# Designing a minibinder for a CutA homolog

Our target is a CutA homolog from Pancrustacea.

Target sequence: MSNGQDTRAVFVTAPSTEVAQTLAQACVNIIPGLTSVYEWEGKVQSDSESLLMIKTSDSKLSKLSEWVVQNHPYDVPEVIALPIQGGSESYINWIKETLKKAPIVKE

Starting binder: SERVNGLPVDVVDEKGKKYRIMVIFRYDEKYAKNAEKAEKEFKKLAEKLKDEKDLKLVEKEHEKLAKELEKKYKGLEIKVEVYPRKPG

Predicted complex (target, then binder):
């Protein structure tokens, strides 16, 4: 039974730092200077973007993802989650305490 | 502390291409009531223009309102950004 692995790191790509800030929840890092390389309409594209790393709980993941999709400028935004396998106990606890006080705002 | 909120506004142009206008509010939390009032005015503008297919016109009207509300309500910085709706 995993006790310390009910937290998730959620990665979200945003077209600008200001859009990233509108998507920021409770425990988030916003990482500017992302270069996204992908194929679109038969051509390789290269975009300057920002990456959000959101730390949340497993129980909040579905609602967070839905909120991000609703409030994101992209039609199909990148929202992917990984389990946090481990970390410093004090930091993991800080995430959990912060999430109790800072619910997802919009319903 | 500083807050940054976004209000999405959807536009479909005459060719059927989809866009999202992002109205971005930046303000210290002590001005949150002003931000709420400004958001309500943007929601009214979005409803008024919901069937408008001229992207430039919709963007211009939102930018015009942003400038007006920055003068009307203390503590708000309001930006308008336009994005095509595409996979991320």
């Amino acid at each position: 039974m995993s006790n310390g692995q009910d937290t998730r790191a959620v990665f979200v790509t945003a077209p600008s730092t200001e859009v990233a800030q509108t998507l920021a929840q409770a425990c988030v890092n916003i990482i500017p200077g992302l270069t996204s390389v992908y194929e679109w309409e038969g051509k390789v594209q290269s975009d300057s973007e920002s990456l959000l790393m959101i730390k949340t709980s497993d129980s909040k993941l579905s609602k967070l993802s839905e909120w991000v999709v609703q409030n994101h400028p992209y039609d199909v935004p990148e929202v992917i989650a990984l389990p946090i396998q481990g970390g410093s106990e004090s930091y993991i606890n800080w995430i959990k305490e912060t999430l109790k006080k800072a619910p997802i705002v919009k319903e | 502390s500083e807050r940054v909120n976004g209000l999405p506004v959807d536009v479909v142009d005459e060719k059927g291409k989809k866009y999202r206008i992002m109205v971005i509010f930046r303000y210290d939390e002590k001005y949150a009531k002003n931000a709420e009032k400004a958001e309500k005015e943007f929601k009214k503008l979005a409803e008024k223009l919901k069937d408008e297919k001229d992207l430039k016109l919709v963007e211009k009207e939102h930018e015009k309102l942003a400038k007006e509300l920055e003068k009307k309500y203390k503590g708000l910085e309001i930006k308008v950004e336009v994005y095509p709706r595409k996979p991320g």

All structures here are modelled, so every effect on binding is a prediction, not a measurement.

## Trial 1: P84F + R85K

In the binder, P84 grazes target P73, while loop residue R85 hydrogen-bonds to the backbone of target P73 and Y74 and rests against D75. The computed result is weaker binding, with no reliable placement of the binder. Lysine keeps the charge but may not reproduce arginine's hydrogen bonds, or losing proline may loosen the chain.

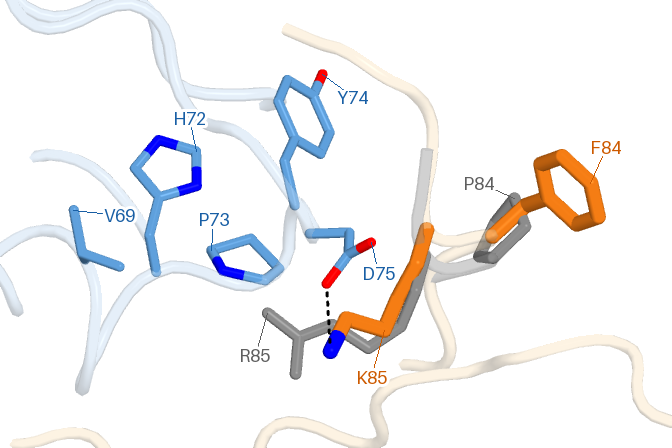
R85K and P84F near target H72, P73, Y74 and D75, with old side chains gray, new ones orange and target residues blue. In every panel, a dashed line is a polar contact in that particular model; the text follows the consensus of the predictions, so the two can differ.

## Trial 2: R20A + K86E

Let's talk about binder R20, on strand 2, which hydrogen-bonds to the backbone of target Q70 and H72 and touches P73. Loop residue K86 contacts target Y38, W40, Y74 and D75 and forms a salt bridge with D47. Mutating both greatly helps predicted binding, and this becomes the working design.

A20 keeps only the P73 contact, and E86 sits near target D75, a like charge. That hardly explains a gain. But binder K18 now pairs with D75, P8 reaches target N71, and R85 packs against P73. Perhaps shedding long side chains lets the binder settle differently.

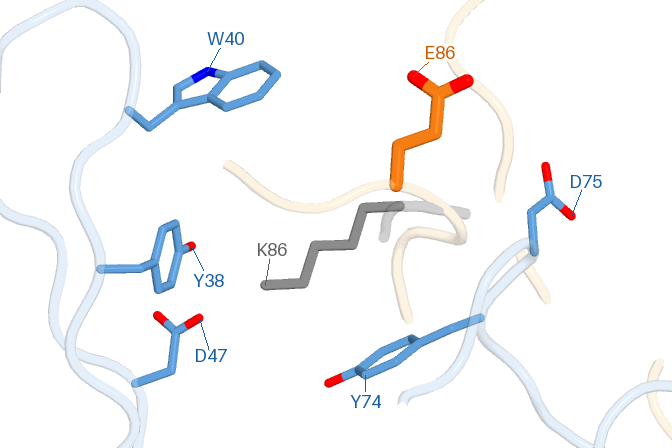
K86E with target Y38, W40, D47, Y74 and D75.

## Trial 3: I24T + R85E

Binder I24, on strand 2, lies against target helix residues E18 and T22. R85 now binds the backbone of target H72, P73 and D75 and forms a salt bridge with D75. The binder bearing both mutations is predicted to stick far worse than the working design.

No dependable pose emerges. Glutamate probably repels D75, and threonine offers less nonpolar surface to the helix.

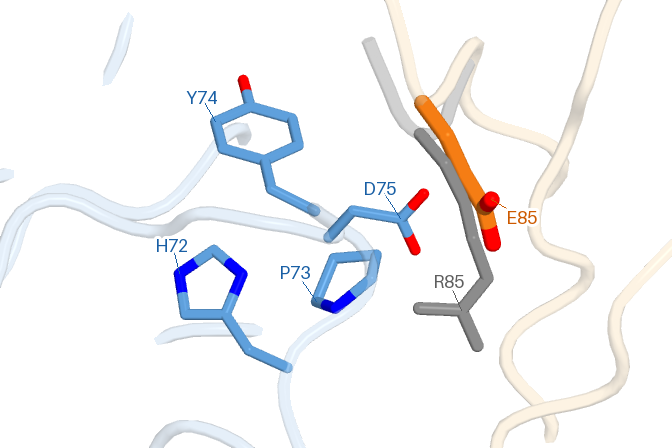
R85E, overlaid on the earlier design's pose, with target H72, P73, Y74 and D75.

## Trial 4: P8V + V11K

Both sites are on binder strand 1, where P8 touches target N71 and V11 has no consistent partner. We can mark this pair as probably neutral for predicted binding, and we keep the working design.

V8 still touches N71, and K11 finds no steady contact. One small nonpolar residue seems to stand in for another.

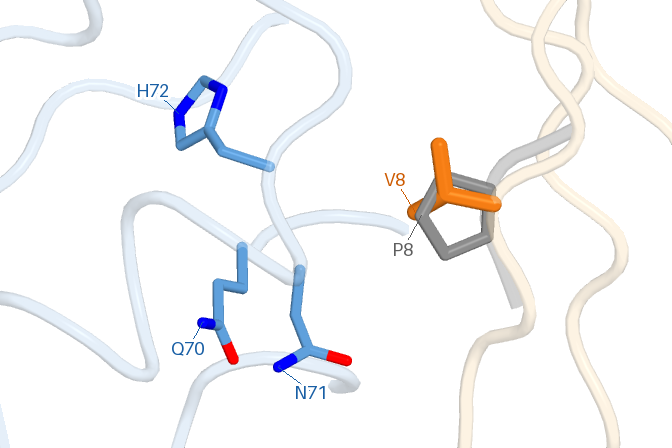
P8V with target Q70, N71 and H72.

## Trial 5: K18E + P84Y

Binder K18, on strand 2, forms a salt bridge with target D75, and P84 brushes P73 and Y74. For this pair, the model expects binding to fall sharply.

The pose becomes uncertain. An acid facing D75 is a likely cause, although, as in trial 1, an aromatic ring also replaces P84.

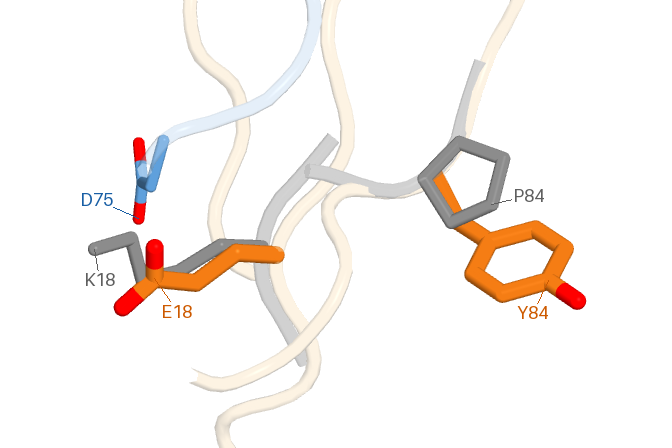
P84Y and K18E, overlaid on the earlier design's pose, with target D75.

## Trial 6: K18R + E81P

Again we start from K18's salt bridge with target D75. Binder loop residue E81 hydrogen-bonds to target S16 but lies near the negative target E18. Computed binding is tighter, and both mutations join the working design.

R18 keeps the bridge, P81 only skims target E18, and binder Y83 gains packing against S16. Relief of charge repulsion may outweigh the lost hydrogen bond, though arginine could also contribute.

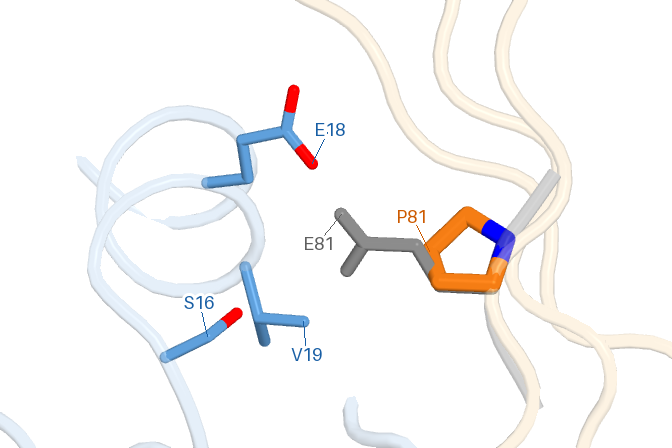
E81P with target S16, E18 and V19.

## Trial 7: R18L + Y83F

Now consider binder R18, paired with target D75, and Y83 on strand 4, which nestles against target P15, S16, V19 and P73 and hydrogen-bonds to S16. These mutations badly hurt predicted binding.

L18 has no steady partner, and F83 keeps its nonpolar neighbors but loses S16. Either missing polar interaction could be responsible.

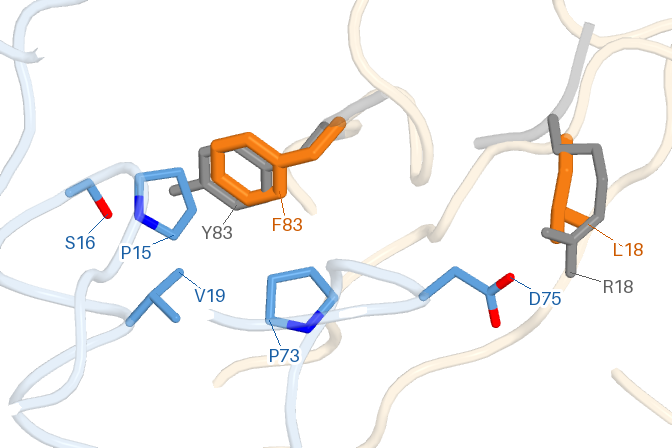
Y83F and R18L with target P15, S16, V19, P73 and D75.

## Trial 8: I24L + R26Y

On binder strand 2, I24 packs against target E18 and T22, and R26 hydrogen-bonds to Q21. This variant is expected to hold the target far less well than the working design.

Both replacements make only glancing contact with the helix. Leucine branches differently from isoleucine, and rigid tyrosine may be unable to reach Q21 as arginine does.

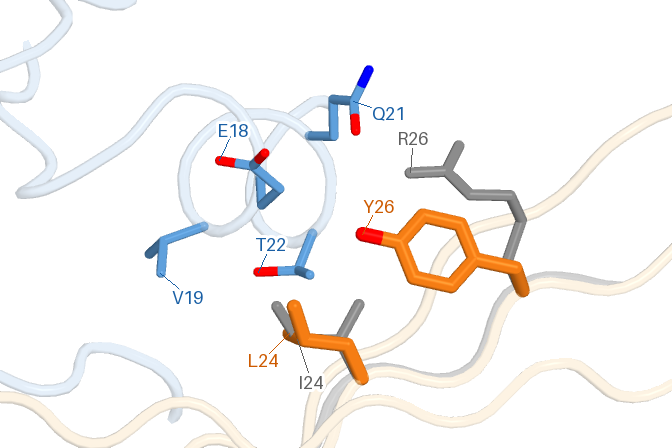
I24L and R26Y with target E18, V19, Q21 and T22.

## Trial 9: I24L + P87W

Here the mutation at I24, beside target E18 and T22, has a different partner. Binder loop residue P87 lies against target Y38 and W40, with a backbone hydrogen bond to W40. The prediction reads as a much poorer binder.

L24 keeps E18 but loses T22, and W87 trades its site for target Y74. Tryptophan may be too bulky for proline's place.

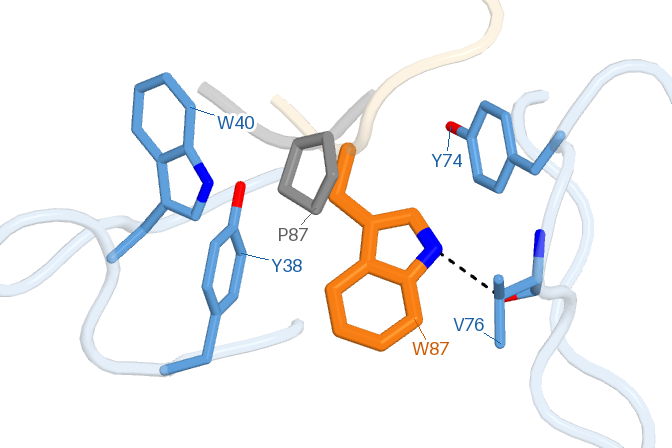
P87W with target Y38, W40, Y74 and V76.

## Trial 10: A20G + Y83F

Binder A20 rests on target P73, as does Y83, which also hydrogen-bonds to S16. With these mutations, we expect binding to drop steeply.

There is no trustworthy pose. Glycine removes the methyl group and may destabilize the strand, while phenylalanine again lacks the hydroxyl for S16.

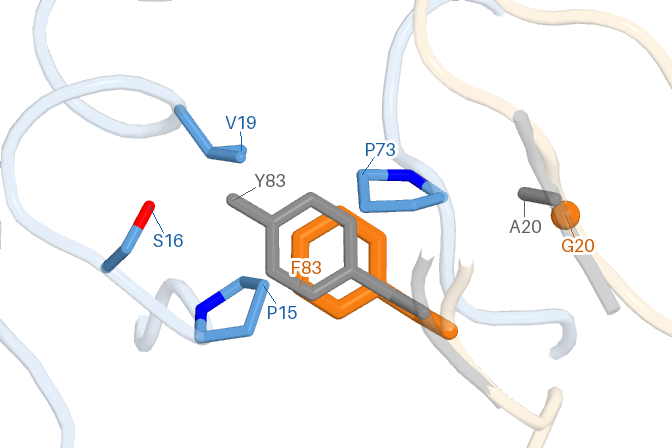
Y83F and A20G with target P15, S16, V19 and P73.

## Trial 11: N5Q + R18I

Binder N5, on strand 1, lightly touches target T22 and K106, while R18 pairs with D75. The calculation gives much weaker binding.

Q5 still grazes T22, but I18 has no lasting contact, and binder R85 also loses its salt bridge to D75. Leaving that aspartate without charged partners seems the likelier problem.

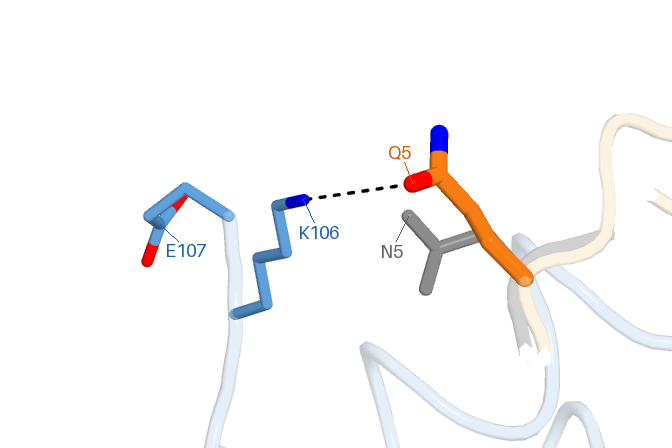
N5Q with target K106 and E107.

## Trial 12: A20N + R26E

Let's return to binder A20, against target P73, and R26, hydrogen-bonded to target Q21. This pair does great harm to predicted binding.

N20 still touches P73, but binder R85 loses its packing there and its hydrogen bond to target H72. E26 hardly reaches Q21. Asparagine may crowd the site, and glutamate may be unwelcome near target E18.

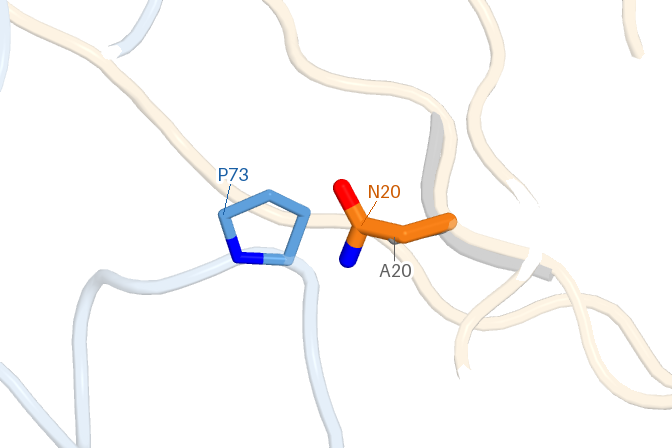
A20N with target P73.

## Trial 13: R3W + Y83A

Binder R3, on strand 1, just brushes target K106, whereas Y83 sits among P15, S16, V19 and P73. The binder carrying both mutations is modelled as sticking far worse than the working design.

It has no convincing pose. Removing the tyrosine ring probably leaves a gap, though we cannot exclude an effect of tryptophan.

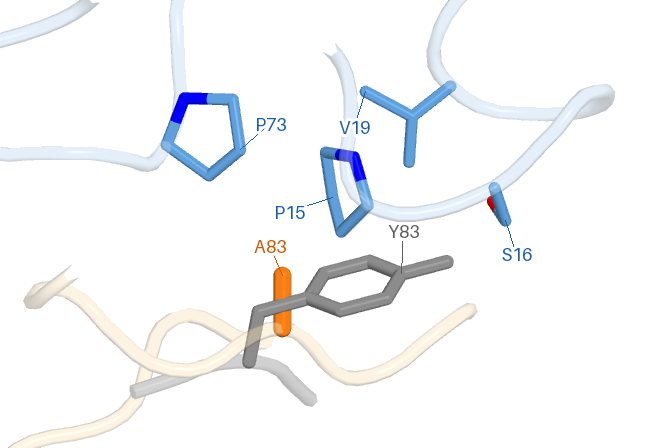
Y83A with target P15, S16, V19 and P73.

## Trial 14: R18K + E86K

Binder R18 pairs with target D75, and E86 sits near that same negative charge. Restoring both lysines gets the predicted verdict of a much worse binder.

K18 keeps the bridge, and K86 regains target D47 and Y74. Yet binder R85 loses its backbone bond to D75, and P87 loses its Y38 packing and W40 hydrogen bond. Together with trial 2, this suggests that K86's attractive contacts come at its neighbors' expense.

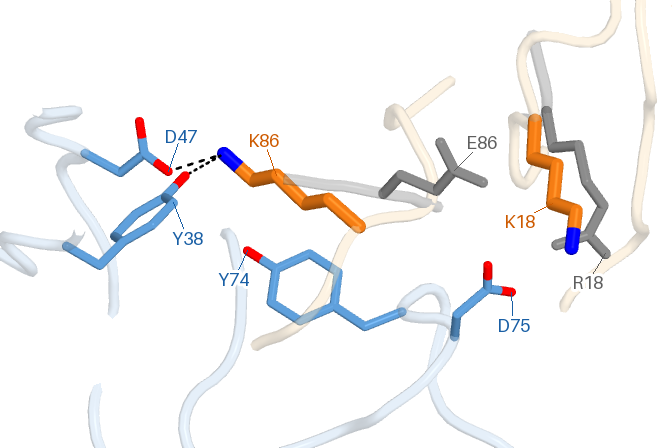
E86K and R18K with target Y38, D47, Y74 and D75.

## Trial 15: R85T + G88A

Binder R85 grips target H72, P73 and D75, and the terminal G88 makes a backbone hydrogen bond to target Y38. The model expects binding to decline.

T85 hydrogen-bonds to D75 and touches Y74, and A88 adds target D47. But R85's salt bridge and its bonds to H72 and P73 disappear, binder P87 leaves W40, and Y83 leaves P73. The new contacts apparently fail to compensate.

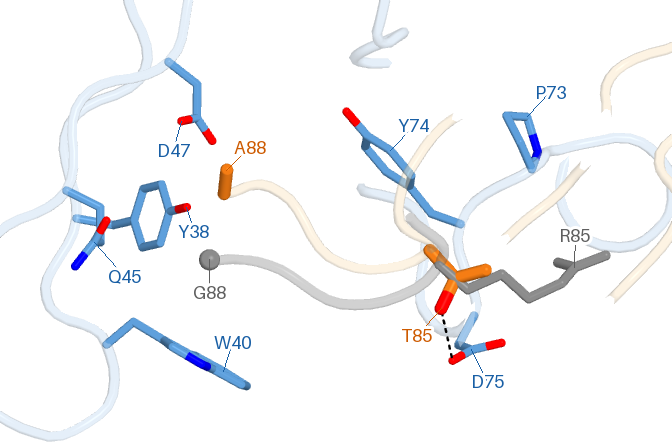
R85T and G88A with target Y38, W40, Q45, D47, P73, Y74 and D75.

## Trial 16: R26K + R85A

Binder R26 hydrogen-bonds to target Q21, and R85 engages the target loop from H72 to D75. Computed binding is far weaker, and the binder cannot be reliably placed. Alanine cannot supply R85's side-chain bonds, and lysine may be an imperfect substitute at Q21.

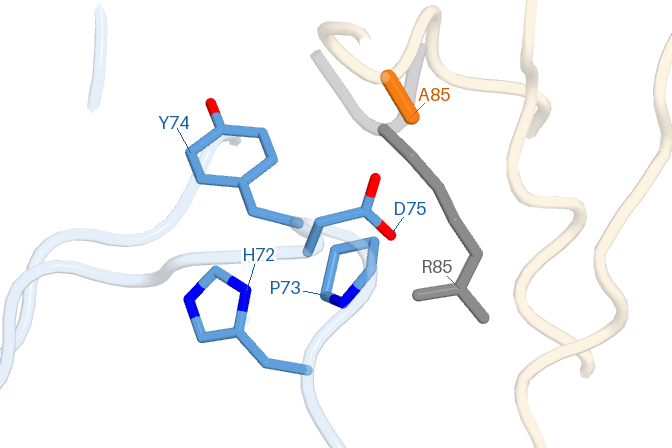
R85A, overlaid on the earlier design's pose, with target H72, P73, Y74 and D75.

## What this target wants

The best design comes from trial 6 and carries K18R + R20A + E81P + K86E. It has a confidently modelled interface and far better predicted binding than the start.

Final binder: SERVNGLPVDVVDEKGKRYAIMVIFRYDEKYAKNAEKAEKEFKKLAEKLKDEKDLKLVEKEHEKLAKELEKKYKGLEIKVPVYPREPG

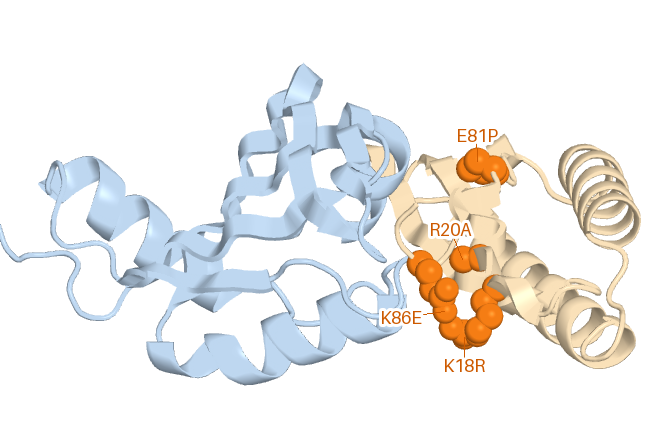
The whole final complex, with the target pale blue, the binder pale orange and side chains that differ from the start as orange spheres.

Because mutations came in pairs, each preference is an inference. At the target's H72 to D75 loop, the predictions favor arginine at binder position 85, a positive charge at 18 and a compact alanine at 20. They favor tyrosine at 83, with its ring against target P15, V19 and P73 and its hydroxyl available to S16. Along the target helix, they favor binder I24 against E18 and T22, R26 reaching Q21, and proline over glutamate at 81. Binder P87 suits target Y38 and W40, while positions 8 and 11 appear more tolerant.

The predictions argue against acidic or purely nonpolar residues at binder 18, replacing R85, aromatic rings at 84 or 87, and lysine at 86, whose salt bridge accompanies weaker modelled binding.